Target, an antidote protein of a plasmid maintenance system from Selenomonas: MVRSKNTIATPPGATIREQLEDRGMTQKNFALRMNLSEKHVSQLINGDVRLTPEIAERLEMVLGIPASFWNNLEAIYQEKLAKVKD

Starting nanobody, numbered sequentially along the chain rather than by an antibody scheme: QVQLVESGGGLVQAGGSLRLSCAASERTDDIETMGWFRQAPGKEREFVAAITWIIGYTDYADSVKGRFTISRDNNKNTISLQMNSLKPEDTAVYYCAASLRLSVKLRESRVDHWGQGTQVTVSS

Computed backbone of the complex, before any changes:
């Protein structure tokens, strides 16, 4: 059942933000480690761009969480996002 | 409200096994992460294991890796903790925990719902 109170689709960026908070890592430092611009990191965290398979691989290298986790999370997010926007 | 009901606790000899279960109420469509914490007398409650609901990503405390296995029943709102090779140091009240946030590392501060706890006692 996918029903929830005023459901908000949680983007993969929320999980990224949680990881940065847990590690005490700034978005600036994270961008450096990801070899991405700070703008790109901000867009990824806010859900303004899709989490691509290439980004998932970089997330695994930087955060130690498997790329398959990130790819699955993005797929679930896109499905939930379509339902919330309706 | 989500209600979590633990079962499977008890007394067991060192080296033995127990399987804990936690059933969540049918209002669980918002739960993203579930897991187990434990608290021995006079100690702080500590993380044991967690699983993300849909993806099934698992995380374990170092002290239980290789001995404990968390699992989710795909057709039920139930998680289980298989505890093997039990030691006296595993003696504690074990609490089922649920979070509305998807958390790779389930922190106590992120737990939204707690069970009432089940006693596990491992005798030497």
């Amino acid at each position: 059942m996918v029903r929830s109170k005023n459901t908000i689709a949680t983007p993969p960026g929320a999980t990224i933000r949680e990881q940065l908070e847990d590690r005490g890592m700034t978005q600036k430092n994270f961008a450096l480690r990801m070899n991405l611009s700070e703008k790109h990191v901000s867009q990824l965290i806010n859900g303004d761009v899709r989490l691509t398979p290439e980004i998932a691989e970089r997330l695994e290298m930087v955060l130690g969480i498997p790329a398959s986790f990130w790819n699955n999370l993005e797929a679930i997010y896109q499905e939930k996002l379509a339902k919330v926007k309706d | 409200q989500v209600q979590l009901v633990e079962s499977g606790g008890g007394l067991v000899q060192a080296g033995g096994s127990l399987r804990l279960s936690c059933a969540a109420s049918e209002r669980t469509d918002d739960i993203e992460t579930m897991g187990w914490f434990r608290q021995a007398p006079g100690k702080e409650r500590e993380f044991v294991a967690a699983i993300t609901w849909i993806i099934g990503y698992t995380d374990y405390a170092d002290s239980v890796k290789g001995r404990f296995t968390i699992s989710r029943d795909n057709n039920k709102n139930t998680i289980s903790l298989q505890m093997n090779s039990l030691k006296p140091e595993d003696t504690a009240v074990y609490y089922c925990a649920a979070s509305l946030r998807l958390s790779v590392k389930l922190r106590e501060s992120r737990v939204d719902h707690w069970g009432q706890g089940t006693q596990v006692t491992v005798s030497s």

The site comprised the target's helical residues A14, T15, E18, Q19, E21, D22, R23, F69, N72, L73, I76 and K80, plus loop residues G64, I65 and P66. In the starting nanobody, CDR2 residues I54, I55 and Y57 covered a largely hydrophobic patch running from target P66 to I76. CDR3 added L102 and V104 against target F69, while its R101, S103, R107 and R110 made polar contacts with target E18 and D22.

Every structure and effect on binding here came from computational prediction, not measurement. Each mutant was built on and compared with the template, meaning the best design up to that point. All substitutions were in the nanobody.

The first mutant combined E32Q, Y57E and R101N, and was predicted to destabilize the complex severely. No reliable binding pose emerged. E32, in CDR1, had made no steady contact, but Y57 had rested on target P66 and F69, and R101 had formed a salt bridge with target E18. Placing a carboxylate against nonpolar rings and removing a charge pair were both plausible costs, though they could not be separated.

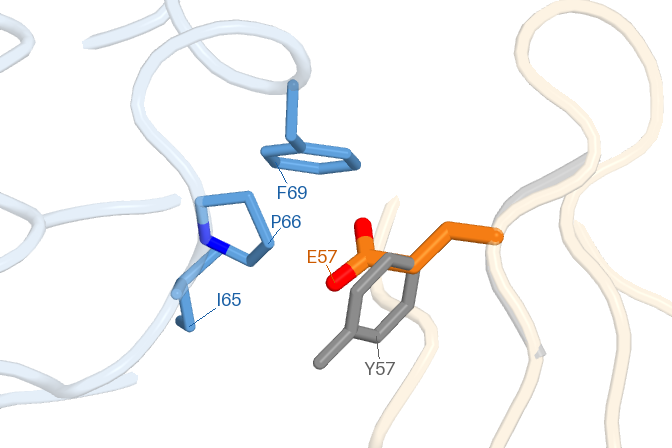
Y57E laid onto the earlier design's pose near target I65, P66 and F69, with the old side chain gray, the new one orange and target residues blue. Throughout, dashed lines are the polar contacts of just the one model drawn; the text counts only contacts that most of the models share.

I55N was expected to reduce affinity. The CDR2 isoleucine had packed against target F69, N72, L73 and I76, whereas asparagine kept only F69. In this setting, the polar amide apparently gave up hydrophobic coverage and found nothing in return.

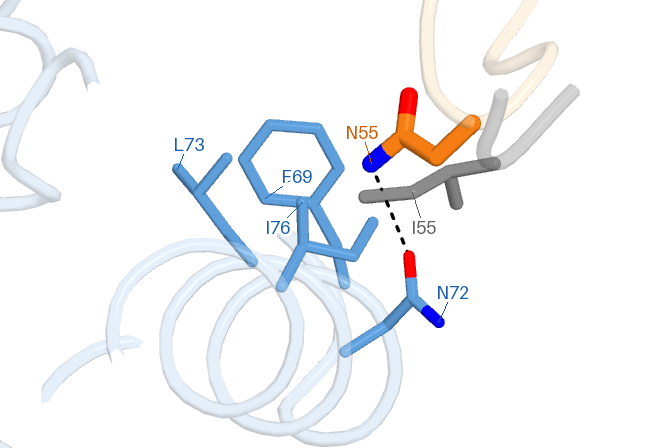
I55N beside target F69, N72, L73 and I76.

Next door, I54Y was predicted to be neutral. Isoleucine had leaned on target I76, and the larger tyrosine only grazed I76 and K80. The extra bulk seemed to buy nothing, and the starting design remained the template.

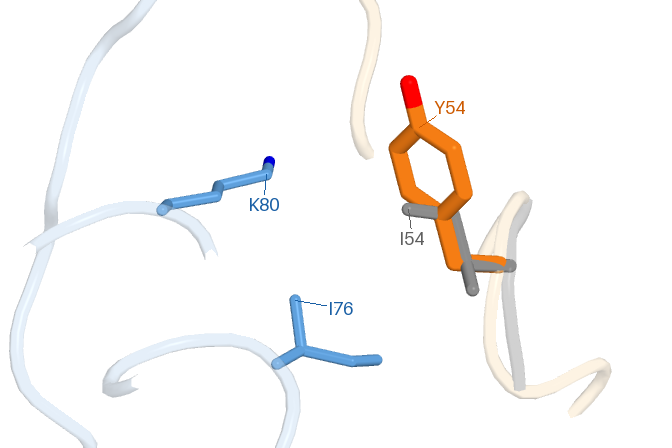
I54Y with target I76 and K80.

Predicted affinity was higher with V104L, in CDR3. Leucine kept valine's contacts with target I65 and F69, reached T15 as well, and formed a backbone hydrogen bond to E18. The longer side chain probably filled the space between these target residues better, outweighing the loss of packing by nanobody Y57 on target P66 and nanobody L102 on target F69. This mutant became the template.

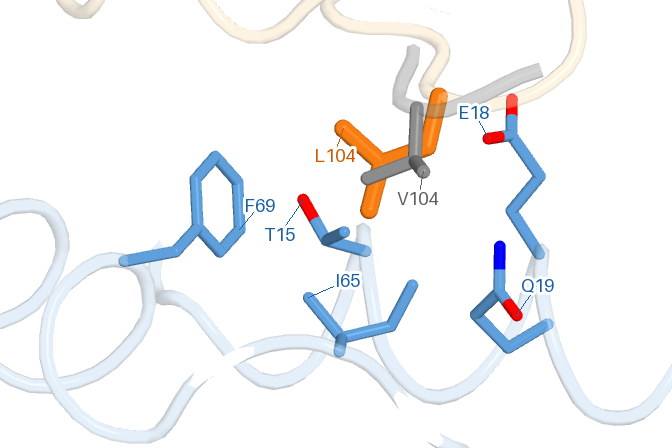
V104L among target T15, E18, Q19, I65 and F69.

S103A was predicted to diminish binding. Serine had hydrogen-bonded to target E18, which alanine, lacking a hydroxyl, scarcely reached. Nanobody L102 picked up target L73, but the L104 backbone bond to target E18 and the R110 salt bridge to target D22 both disappeared. With this version of CDR3, the serine appeared to support a wider polar network.

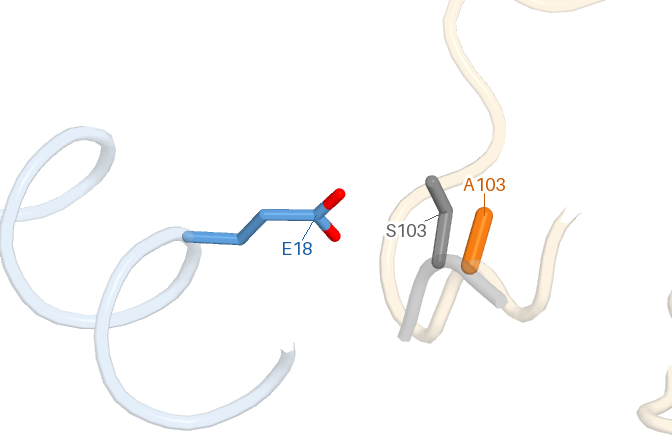
S103A next to target E18.

Together, I55V, R101Y and L104F were predicted to be strongly deleterious, and the mutant could not be placed on the target with confidence. It shortened a well-packed CDR2 side chain, removed the charge that paired with target E18, and put a rigid ring where leucine had fitted against target T15, I65 and F69. Any of these could have contributed.

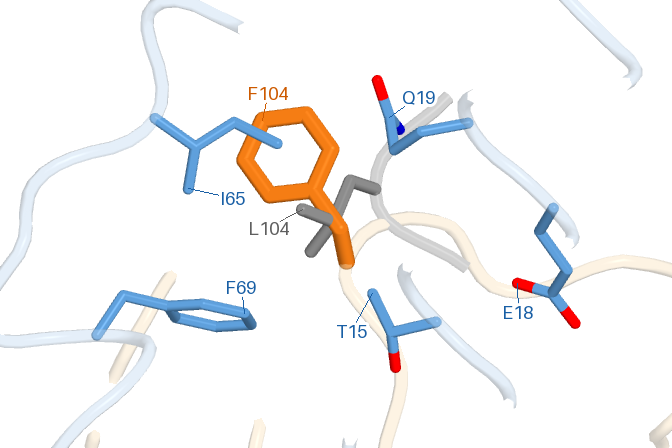
L104F with target T15, E18, Q19, I65 and F69.

For I55L, S103R and L104D combined, predicted affinity was far lower, again without a credible pose. Aspartate brought a negative charge to a hydrophobic contact close to target E18, and arginine was much bulkier than the serine that had bonded to that glutamate. Even leucine at 55 changed the shape presented to target F69 and its neighbors, so no single cause could be assigned.

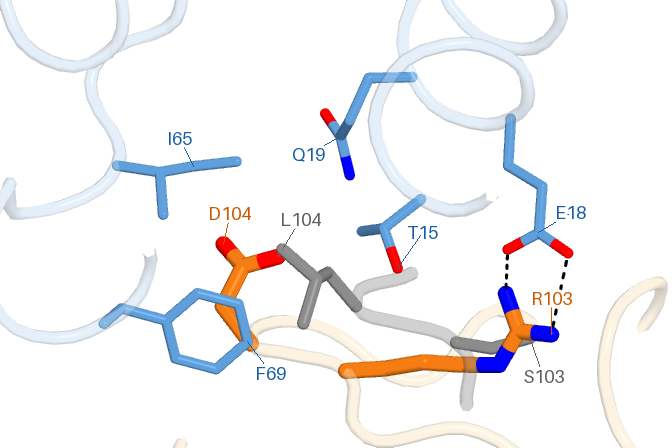
L104D and S103R near target T15, E18, Q19, I65 and F69.

I55N alone, this time on the V104L template, was predicted to destabilize the complex greatly. Isoleucine's packing on target F69, N72, L73 and I76 gave way to no dependable pose at all. Perhaps this template relied more heavily on I55, since V104L had already cost some neighboring hydrophobic contacts.

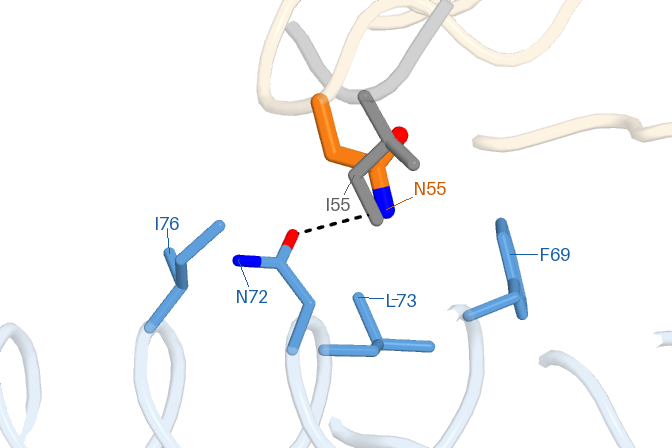
I55N on the V104L template, with target F69, N72, L73 and I76.

The CDR3 substitutions K105S, R107N and R110W were expected to reduce affinity sharply, and the binding mode became uncertain. K105 had only brushed target E18 and D22, but R107 and R110 had supplied salt bridges to this acidic stretch. Removing so much complementary charge at once was the likely problem.

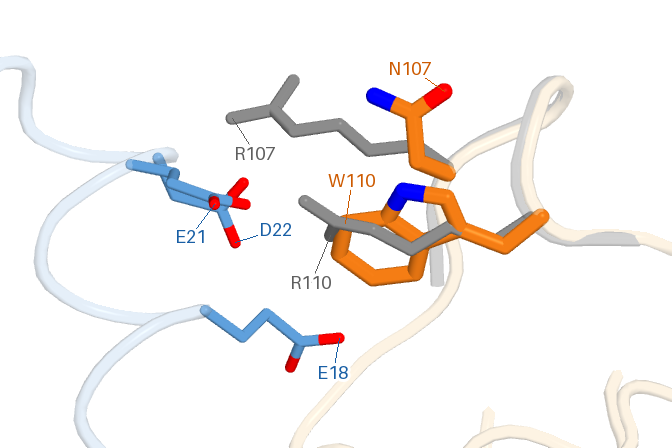
R110W and R107N laid onto the earlier design's pose, facing target E18, E21 and D22.

A mutant carrying I55N, L102V and L104P was predicted to stabilize the complex. N55 kept only target F69 from isoleucine's packing, but now hydrogen-bonded to N72. Where L102 had made glancing contacts, V102 packed on target F69 and bonded to T15 through its backbone. P104 retained leucine's packing on target T15, I65 and F69, although the backbone bond to E18 was gone, as fits a residue with no amide hydrogen.

Elsewhere, nanobody Y57 traded target I65 for P66, K105 settled on target I65, and R110 gained a salt bridge to target E21 while R107 lost its bridge to target D22. Proline may have stiffened CDR3 in a useful shape, but no substitution could be credited individually. Since I55N had fared poorly alone, it was either accommodated or outweighed here. All three were carried forward.

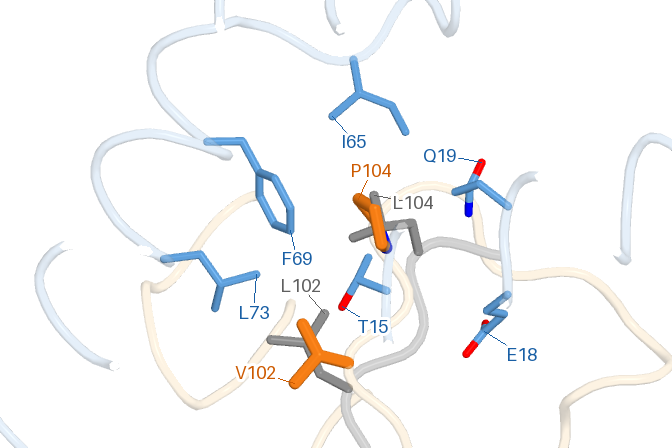
L104P and L102V with target T15, E18, Q19, I65, F69 and L73.

R110Q was predicted to diminish binding substantially. Arginine had lain against target E18 and D22 and formed salt bridges with E21 and D22, whereas the shorter, neutral glutamine hardly met the surface. Nanobody S103 also lost its bond to target E18. R107 recovered its bridge to target D22, which was evidently not enough to compensate.

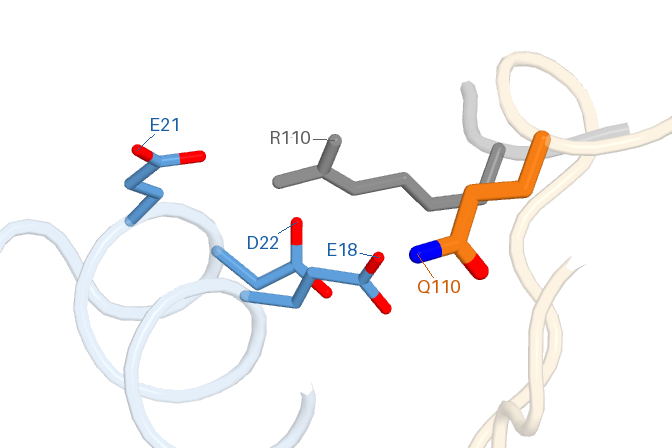
R110Q opposite target E18, E21 and D22.

S103A, now in the loop containing V102 and P104, was predicted to boost binding greatly. The serine's hydrogen bond to target E18 was lost, as was the V102 backbone bond to target T15, and alanine itself only skimmed target Q19. The gains were in its neighbors: P104 packed on target Q19, the K105 backbone bonded to that same residue, and R110 bonded to the backbone of target E18. Dropping the hydroxyl seemed to let this loop settle differently, an option the earlier leucine-containing loop apparently lacked. The mutant took over as template.

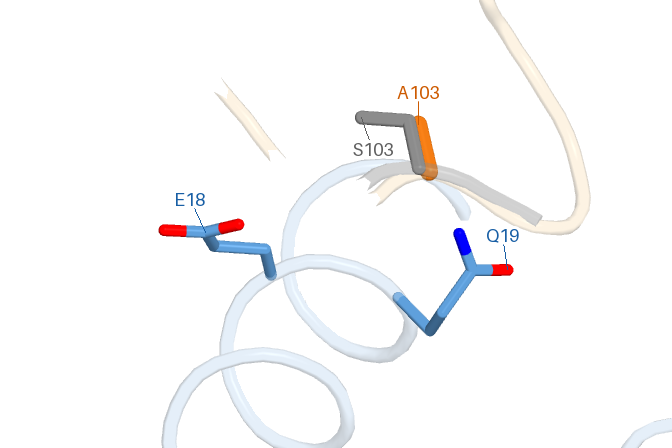
S103A beside target E18 and Q19.

With R101I, predicted affinity was lower. Isoleucine still packed against target E18 but could not reproduce arginine's salt bridge, suggesting that the charge mattered beyond simple contact.

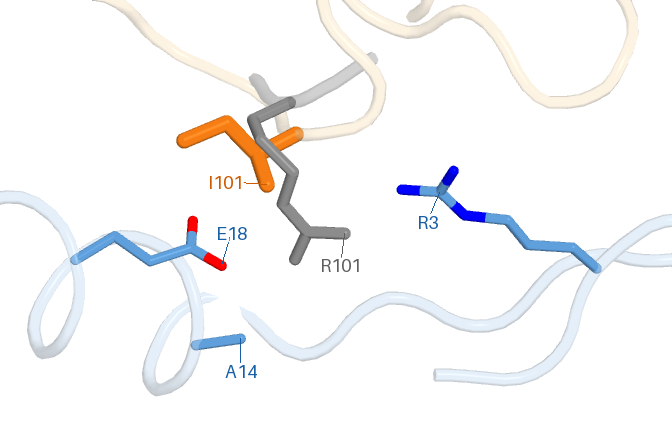
R101I with target R3, A14 and E18.

R101N was predicted to be highly deleterious. Asparagine both touched and hydrogen-bonded to target E18, yet a neutral bond seemed a poor replacement for the ion pair. Nanobody P104 also lost its packing on target Q19, which may help explain why the penalty exceeded that of isoleucine.

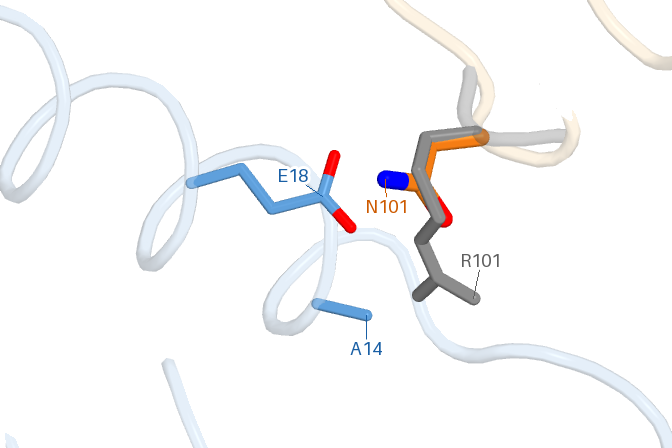
R101N with target A14 and E18.

Combining R101M, V102I and P104T was expected to reduce affinity drastically and left no trustworthy pose. Methionine could not form the salt bridge to target E18, isoleucine added bulk at the F69 contact, and threonine replaced the ring that had packed on target T15, Q19, I65 and F69. The lost charge fitted the single substitutions at 101, but the others' share was unknown.

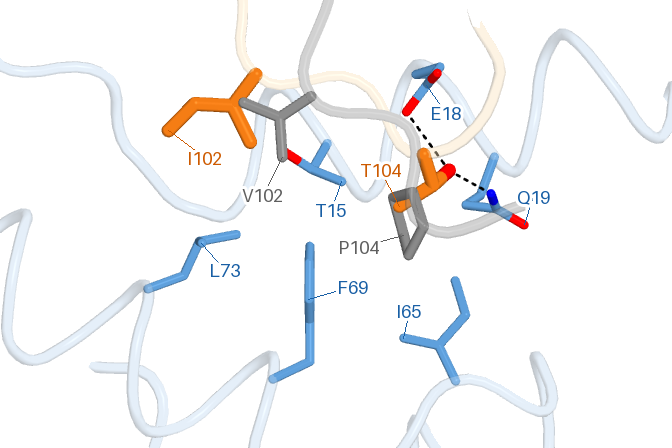
P104T and V102I near target T15, E18, Q19, I65, F69 and L73.

R110T was predicted to destabilize the complex markedly. Threonine made no lasting contact, abandoning arginine's salt bridges to target E21 and D22 and its bond to the E18 backbone. Nanobody P104 and K105 also let go of target Q19, and R107 lost a bond to the backbone of target D22. R110 therefore appeared to hold much of CDR3 in place.

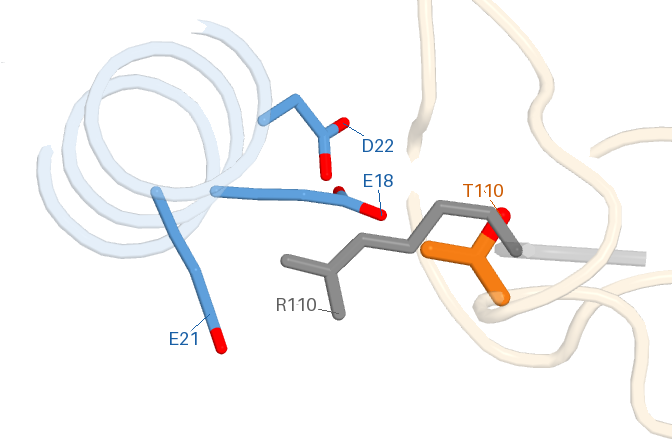
R110T across from target E18, E21 and D22.

Predicted affinity was also much lower for R110Y. Tyrosine hydrogen-bonded to target E18 but replaced neither salt bridge, and the nanobody shifted. In CDR1, D30 now bonded to target T7 and E32 paired with target K80, while CDR3 lost R101 packing on target E18 and the P104 and K105 contacts with target Q19. A long polar side chain without positive charge was apparently insufficient.

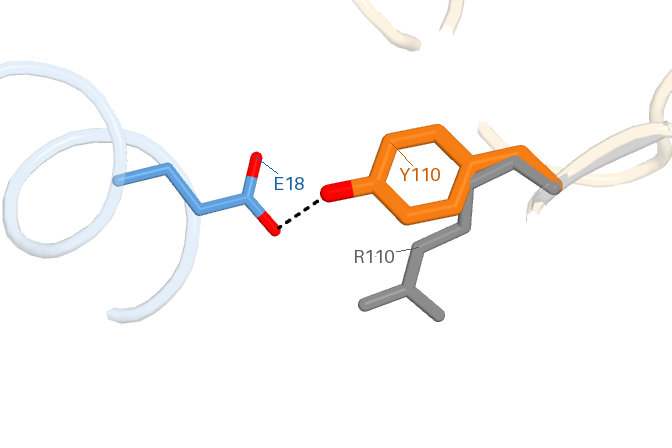
R110Y and target E18, with the old binder laid onto the new pose.

Y57H was predicted to leave binding essentially unchanged. Histidine packed on target P66 and F69 just as tyrosine had, suggesting that either flat ring could serve this CDR2 position. The template kept its tyrosine.

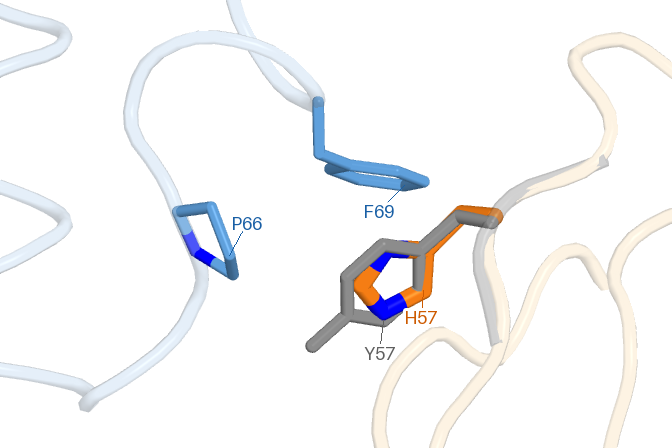
Y57H against target P66 and F69.

The best design overall carried I55N, L102V, S103A and V104P relative to the start. Its interface was modelled with confidence, and its predicted affinity was far higher than that of the starting nanobody.

Final sequence: QVQLVESGGGLVQAGGSLRLSCAASERTDDIETMGWFRQAPGKEREFVAAITWINGYTDYADSVKGRFTISRDNNKNTISLQMNSLKPEDTAVYYCAASLRVAPKLRESRVDHWGQGTQVTVSS

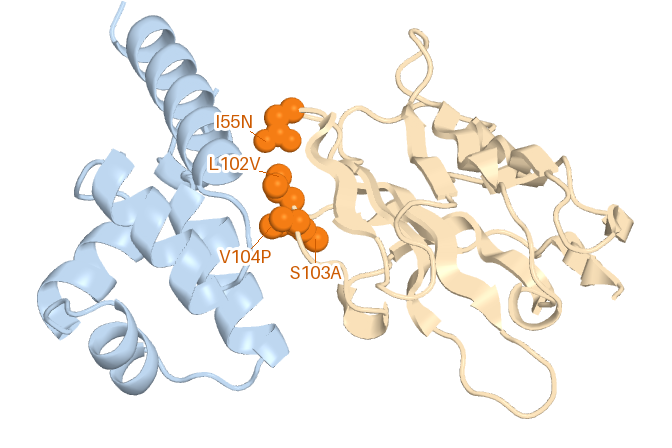
The whole final complex, with the target pale blue, the binder pale orange and side chains that differ from the start as orange spheres.

For this target, the predictions favored positive charge facing the acidic helix and compact nonpolar packing around F69. The clearest preferences were arginine at nanobody position 110, spanning target E21 and D22, and arginine at 101, paired with target E18. Every neutral replacement tested alone at either position lowered predicted affinity, even when it made a hydrogen bond.

Between those arginines, the favored nanobody motif was V102, A103 and P104, with valine on target F69 and proline against target T15, Q19, I65 and F69. Leucine also suited 104, while phenylalanine, aspartate and threonine appeared there only in unfavorable combinations. In CDR2, the predictions supported a ring at 57 over target P66 and F69, and gave no reason to enlarge I54 beside target I76. They argued against transferring N55 or A103 in isolation: both belonged to the best design, but with the earlier CDR3 sequences tested, isoleucine at 55 and serine at 103 were preferred.